Side-chain replacements in a minibinder against very short patch repair endonuclease

The target is bacterial very short patch repair endonuclease.

Target sequence: MRARRKPMTRSENMARVKSKNTKPEVYLRKLLWHEGLRYRINYKDLSGKPDIYLPGYRTAIFVNGCFWHLHEGCKLSTIPKTNYDFWKEKLEGNAERDKRNYKKLEALGINVVVVWGCEIKEMMKSEETERDFIKKLVNLITAKEQS

Starting binder sequence: QQEDEDVPEEDLTPRERELRRLNRELDSLMARHEYLFEFGDPNSRDYRMRLRALMAAAQEVANEIIAVRQ

Structure prediction before any mutation:
Amino acid sequence: MRARRKPMTRSENMARVKSKNTKPEVYLRKLLWHEGLRYRINYKDLSGKPDIYLPGYRTAIFVNGCFWHLHEGCKLSTIPKTNYDFWKEKLEGNAERDKRNYKKLEALGINVVVVWGCEIKEMMKSEETERDFIKKLVNLITAKEQS
Amino acid sequence: QQEDEDVPEEDLTPRERELRRLNRELDSLMARHEYLFEFGDPNSRDYRMRLRALMAAAQEVANEIIAVRQ
């Protein structure tokens, strides 16, 4: 058993499993670490300042909230009715800026991966979903030189 | 407006600088709202109160942006 064997209280176990203060990007980083992947966080020298950058795979990962980044087809992506024209312009503008940033990175030979808030939420609900997603994500990262 | 992050502040008009400041404030408020919305406890009274407060603040900033644009 490679797992650490220290006694934990019930409260500590619940905090690990259902932490309501864990940021999505922190949750994802822990999963990548357990897969043995090496990365830097908040890499400011790249367009869009990706949340996670893996230099060995030239891969940038963006952790995007579904509302703010206008996740297409997602039920969490709803334009507010108050000041509708303003919000439509703002959210569509965010999505356009994202596309431009991804294109700049791709032009530099950097693989861009987007992980959506709704995907992380589903991973947190189910260990099977988490395993399937991480397998897919690792494949996307390690498939460098496939373009 | 979002493309102006690359423009030096001295090359912006006073109106453009104010819009940049307001948009950065809006971005910050909405990041907090989205984090709470997706990962907060939806059955909590604090959850609904905090989401309403964050959206109200964001709408105030939106109104300021609309006013600056004339």

All structures and effects on binding described here are computed rather than measured, and may be mistaken.

The first step changes asparagine 63 to tyrosine and isoleucine 65 to valine, both in binder helix 2, with no predicted change in binding. Tyr63 gives up a hydrogen bond to target Asn83, while the shorter Val65 still rests against target Phe86. That hydrogen bond appears dispensable here, and the starting design remains the baseline.

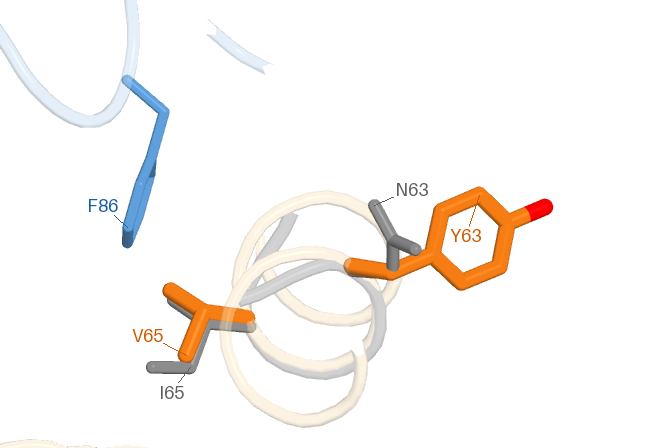
Asparagine 63 to tyrosine and isoleucine 65 to valine near target Phe86, with old side chains gray, new ones orange and target residues blue. Only one of the repeated predictions is pictured each time, with dashes for its possible hydrogen bonds; the description keeps to bonds found in a majority of the models.

Changing aspartate 6 to serine in the binder's opening loop and leucine 26 to isoleucine in helix 1 is expected to make little difference. Neither residue at position 6 holds on to the target. Ile26 loses target Trp68 but keeps Phe86 and Trp87, so a similarly sized aliphatic group seems adequate for this aromatic patch.

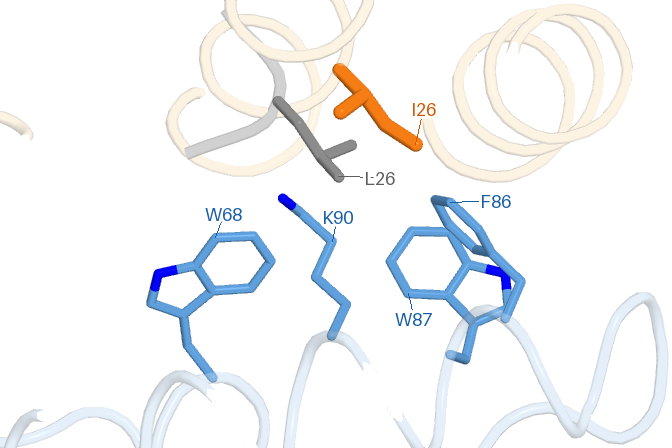
Leucine 26 to isoleucine, with target Trp68, Phe86 and Trp87.

Next come glutamate 3 to leucine in the loop and tyrosine 35 to phenylalanine in helix 1, and the prediction is neutral. The loop loses its salt bridge to target Arg100. Lacking a hydroxyl, Phe35 cannot hydrogen-bond to the backbone of target Thr22, but its ring lies along Asn21 to Pro24 in a shifted pose. Neither polar contact looks essential.

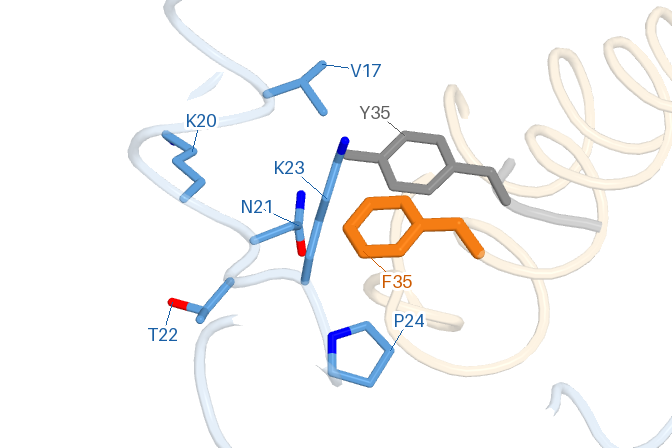
Tyrosine 35 to phenylalanine, beside target Asn21 to Pro24.

Glutamate 3 to aspartate, paired with phenylalanine 39 to tyrosine in helix 1, leaves predicted binding level. The shorter acid drops the salt bridge and only grazes target Arg97. Tyr39 retains target Pro24 and Met124 but loses Ile120 and Lys121, so the added hydroxyl brings no evident benefit on this largely nonpolar surface.

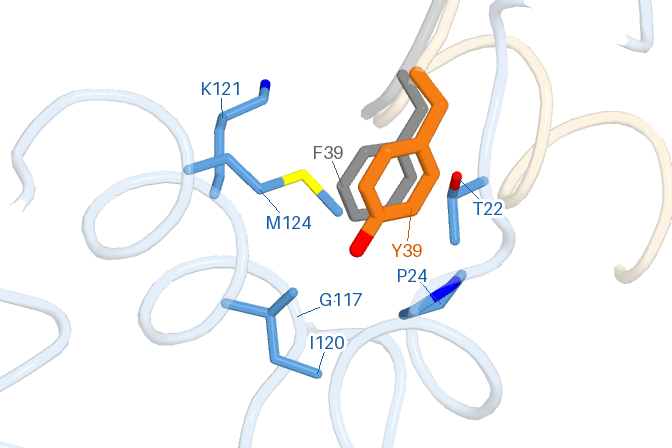
Phenylalanine 39 to tyrosine, with target Pro24, Ile120, Lys121 and Met124.

Glutamate 3 to asparagine together with leucine 26 to tyrosine gives a large predicted loss. The binder can no longer be placed reliably, so its new contacts are unknown. Since position 3 has tolerated other replacements, the likelier cause is Tyr26, whose ring may not fit where leucine meets target Trp68, Phe86 and Trp87.

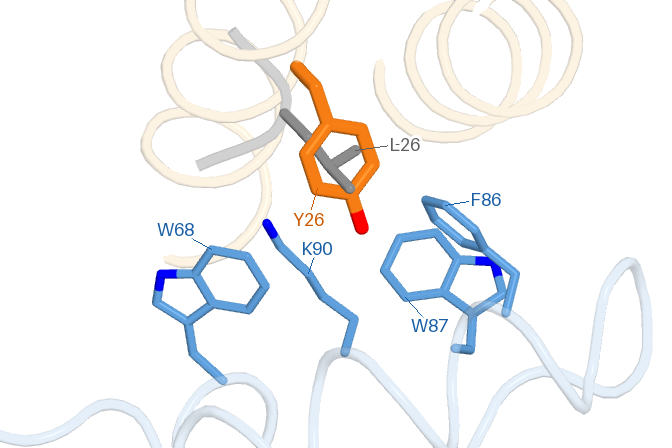
Leucine 26 to tyrosine, with target Trp68, Phe86, Trp87 and Lys90.

The following step takes phenylalanine 39 to leucine and, in helix 2, alanine 58 to aspartate, with no appreciable predicted effect. Leu39 leaves the patch around target Pro24 and Met124, while Asp58 stays against target Trp87. The binder shifts, losing the hydrogen bond from its Glu34 to the backbone of target Cys66 and gaining one from its Tyr47 to target Lys121. This rearrangement may compensate for the missing ring.

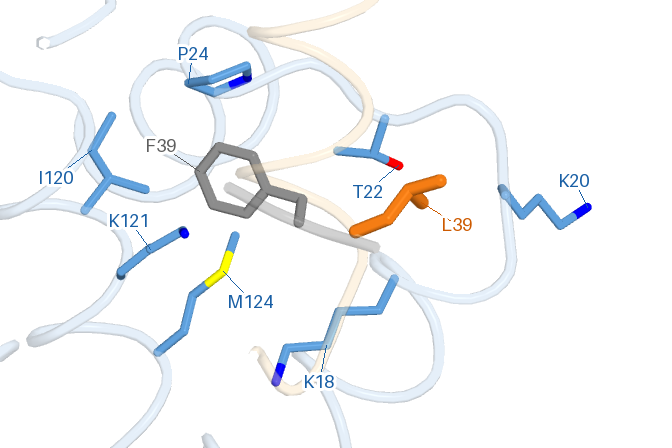
Phenylalanine 39 to leucine, with target Lys20, Pro24, Ile120 and Met124.

With phenylalanine 37 to tryptophan and phenylalanine 39 to alanine, both in helix 1, expected binding holds steady. Ala39 is too short to maintain the old packing. In a shifted pose, however, Trp37 keeps target Leu76 and extends to Gly117, Cys118 and Lys121, suggesting that one large ring partly stands in for the other.

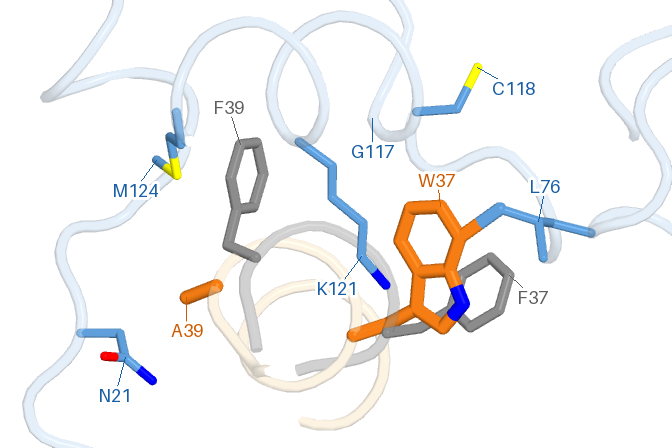
Phenylalanine 37 to tryptophan and phenylalanine 39 to alanine, with target Leu76, Gly117, Cys118 and Lys121.

Replacing two helix 2 residues, alanine 62 to glutamine and asparagine 63 to serine, is expected to hurt badly. No dependable bound arrangement emerges. In the baseline, the methyl group of Ala62 sits against target Phe86, where a long polar chain may lack room. Losing the Asn63 hydrogen bond was tolerated earlier, which points toward position 62 without isolating it.

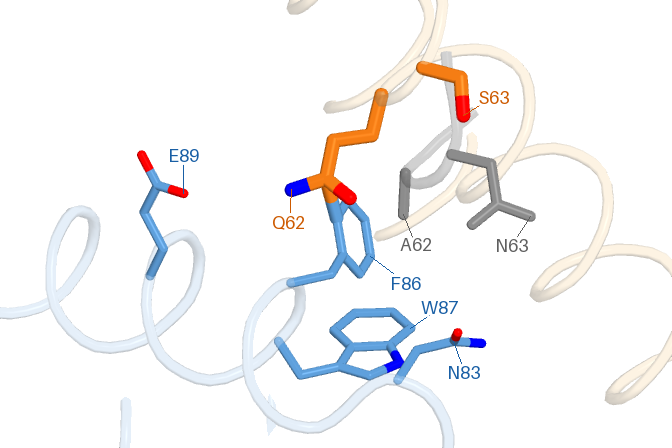
Alanine 62 to glutamine and asparagine 63 to serine, with target Asn83, Phe86 and Trp87.

Histidine 33 to tyrosine and glutamate 34 to asparagine, neighbors in helix 1, yield a predicted gain. His33 had no lasting contact, whereas Tyr33 leans on target Phe67. Asn34 stays against target Gly65 and hydrogen-bonds to the backbone of Phe67 and Trp68, where glutamate used Cys66 and Trp68. Binder Glu38 also gains a hydrogen bond to the target Phe67 backbone. Aromatic packing and a compact neutral amide plausibly suit this stretch, though their shares cannot be separated. Both replacements enter the baseline.

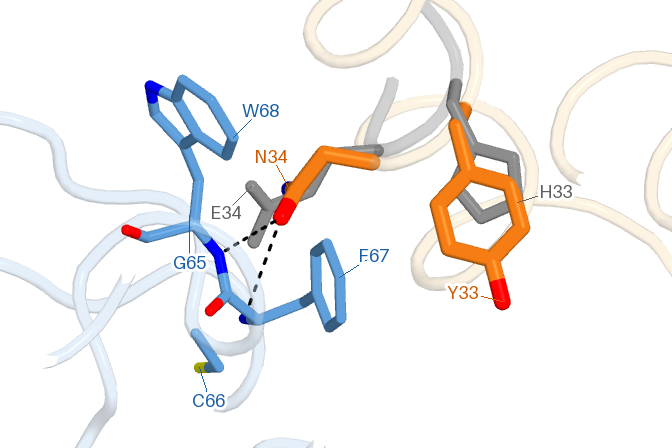
Histidine 33 to tyrosine and glutamate 34 to asparagine, beside target Gly65 to Trp68.

From this baseline, asparagine 34 to leucine with asparagine 63 to leucine is expected to hurt. Leu34 touches target Phe67 and Trp68, but its hydrocarbon side chain cannot bond to their backbone, and binder Tyr33 loses its contact with Phe67. Leu63 only brushes target Asn83. The loss probably reflects a need for polarity at position 34, although both replacements may contribute.

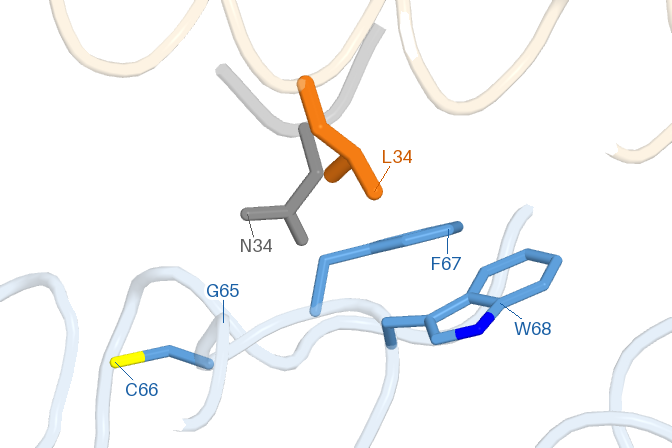
Asparagine 34 to leucine, beside target Gly65 to Trp68.

Glutamine 2 to leucine in the loop and tyrosine 35 to histidine are predicted to be neutral together. Gln2 had only faint contact with the target, and Leu2 has none that persists. His35 merely skims target Asn21 to Pro24, where tyrosine both packed and bonded to the backbone, again suggesting that this site is permissive.

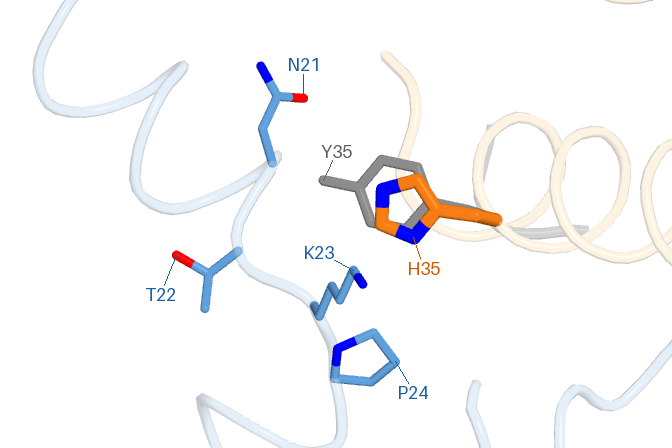
Tyrosine 35 to histidine, beside target Asn21 to Pro24.

No net change is predicted for glutamate 38 to glutamine in helix 1 with arginine 69 to aspartate in helix 2. Gln38 preserves the hydrogen bond to the target Cys66 backbone, though not to Phe67, so shape and hydrogen bonding may matter more here than negative charge. Asp69 forfeits only marginal contact with target Phe86 and Glu89.

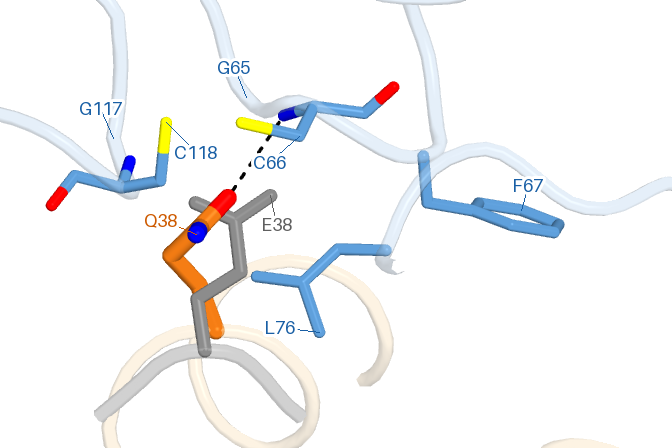
Glutamate 38 to glutamine, with target Cys66, Phe67, Leu76 and Gly117.

The combination of glutamate 38 to valine and alanine 62 to tyrosine brings a steep predicted loss. Val38 lacks the polar tip that bonded to the backbone of target Cys66 and Phe67, and instead meets Pro24, Gly117 and Lys121. Tyr62 still touches target Phe86, but the binder moves: its Asn34 loses the backbone hydrogen bonds and its Leu26 leaves target Trp87. Lost polarity, added bulk or both could be responsible.

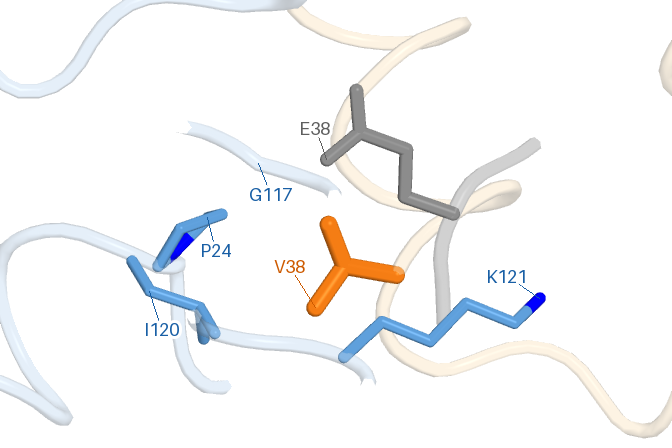
Glutamate 38 to valine, with target Pro24, Gly117, Ile120 and Lys121.

Leucine 26 to phenylalanine, alongside glutamine 59 to valine in helix 2, is expected to hurt severely. The modelled complex is too uncertain for contacts to be read. A ring at position 26 may again cause crowding, while valine cannot reproduce the hydrogen bonds of Gln59 to target Asn83, Trp87 and the Thr82 backbone.

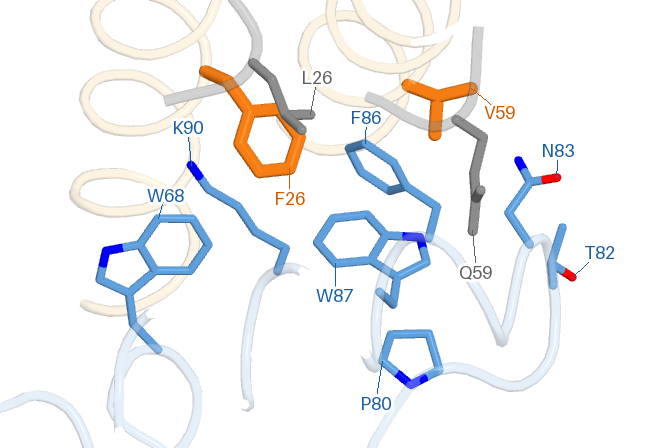
Leucine 26 to phenylalanine and glutamine 59 to valine, with target Thr82, Asn83, Phe86 and Trp87.

A large predicted loss follows glutamate 38 to lysine with alanine 62 to glutamate, and the binder's position is left unresolved. Lysine cannot accept hydrogen bonds from the target backbone as glutamate can, and would bring positive charge near target Lys121. Glu62 would put a larger, charged group against target Phe86. Either could be disruptive.

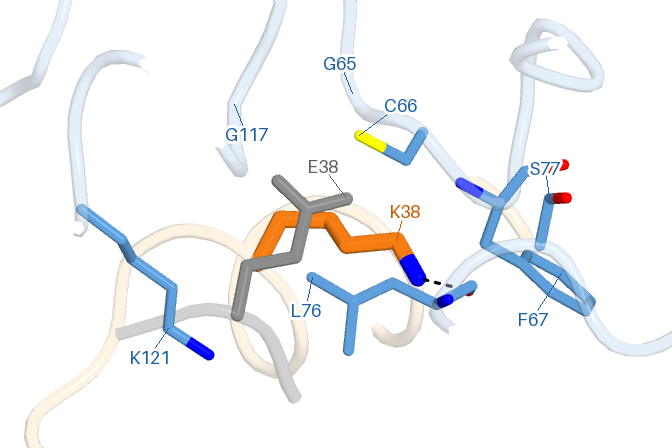
Glutamate 38 to lysine, with target Cys66, Phe67, Leu76 and Lys121.

In helix 2, isoleucine 65 to tyrosine and isoleucine 66 to alanine produce a predicted loss. Both isoleucines lie against target Phe86. Tyr65 maintains that contact but Ala66 does not, and a new contact between binder Leu26 and target Lys90 is apparently not enough. Reduced nonpolar cover of Phe86 is a plausible explanation.

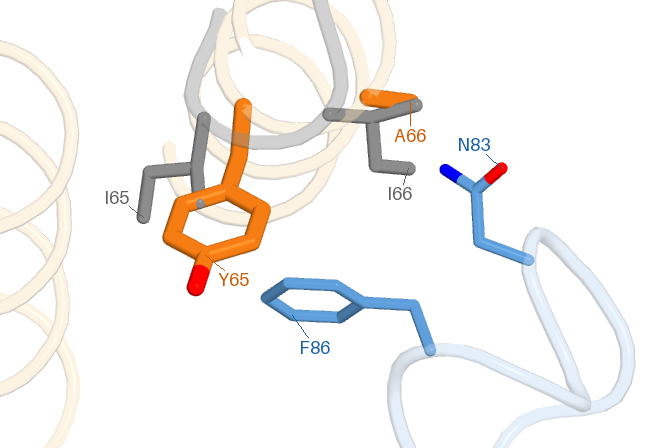
Isoleucine 65 to tyrosine and isoleucine 66 to alanine, with target Asn83 and Phe86.

Glutamine 2 to glutamate with phenylalanine 37 to leucine is expected to help. Glu2 makes no persistent target contact, and Leu37 rests on target Leu76 as phenylalanine did, so the replaced residues' own contacts do not explain the result. Elsewhere, binder Asn34, Glu38 and Met55 gain packing against target Phe67, Gly117 and Pro80, respectively, while Glu38 loses its hydrogen bond to the Phe67 backbone. The smaller leucine may let the binder settle differently. Both replacements are kept.

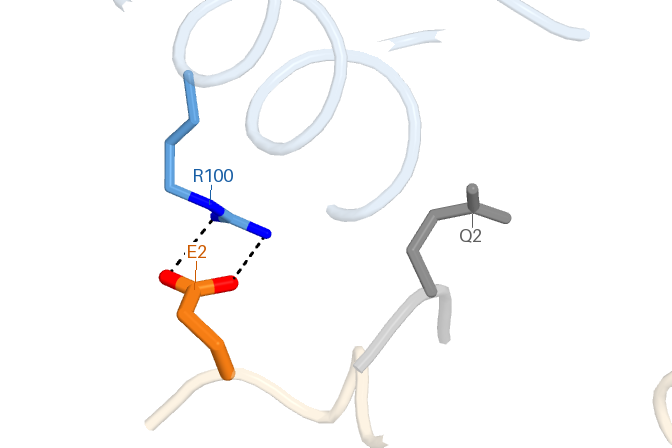
Glutamine 2 to glutamate, with target Arg100.

This last baseline is the best design overall, with a confidently modelled interface and a large predicted gain over the start. It carries Glu2, Tyr33, Asn34 and Leu37.

Final binder sequence: QEEDEDVPEEDLTPRERELRRLNRELDSLMARYNYLLEFGDPNSRDYRMRLRALMAAAQEVANEIIAVRQ

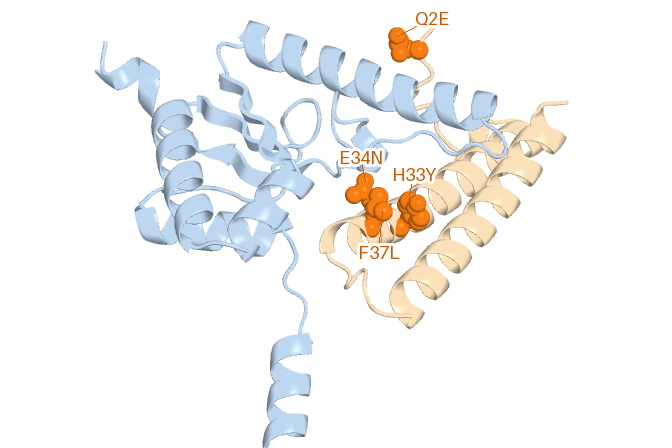
The final complex, with the target pale blue, the binder pale orange and side chains that differ from the start as orange spheres.

The predictions favor a binder that covers target Phe67, Trp68, Phe86 and Trp87 with closely fitted nonpolar side chains: leucine or isoleucine at binder position 26, alanine at 62 and branched aliphatic residues at 65 and 66. Binder Met30 and the salt bridge from Asp27 to target Lys90 also serve this region but are untested, and Gln59 supplies hydrogen bonds worth preserving. Along target Gly65 to Trp68, the preferred arrangement is tyrosine at binder position 33, asparagine at 34 and glutamate or glutamine at 38, with Leu37 against target Leu76. Binder positions 3, 35, 39 and 69 appear more forgiving.

The predictions disfavor rings at binder position 26, anything larger than alanine at 62, leucine at 34, valine or lysine at 38, valine at 59 and alanine at 66. Because every step changes two residues, each of these preferences remains an inference.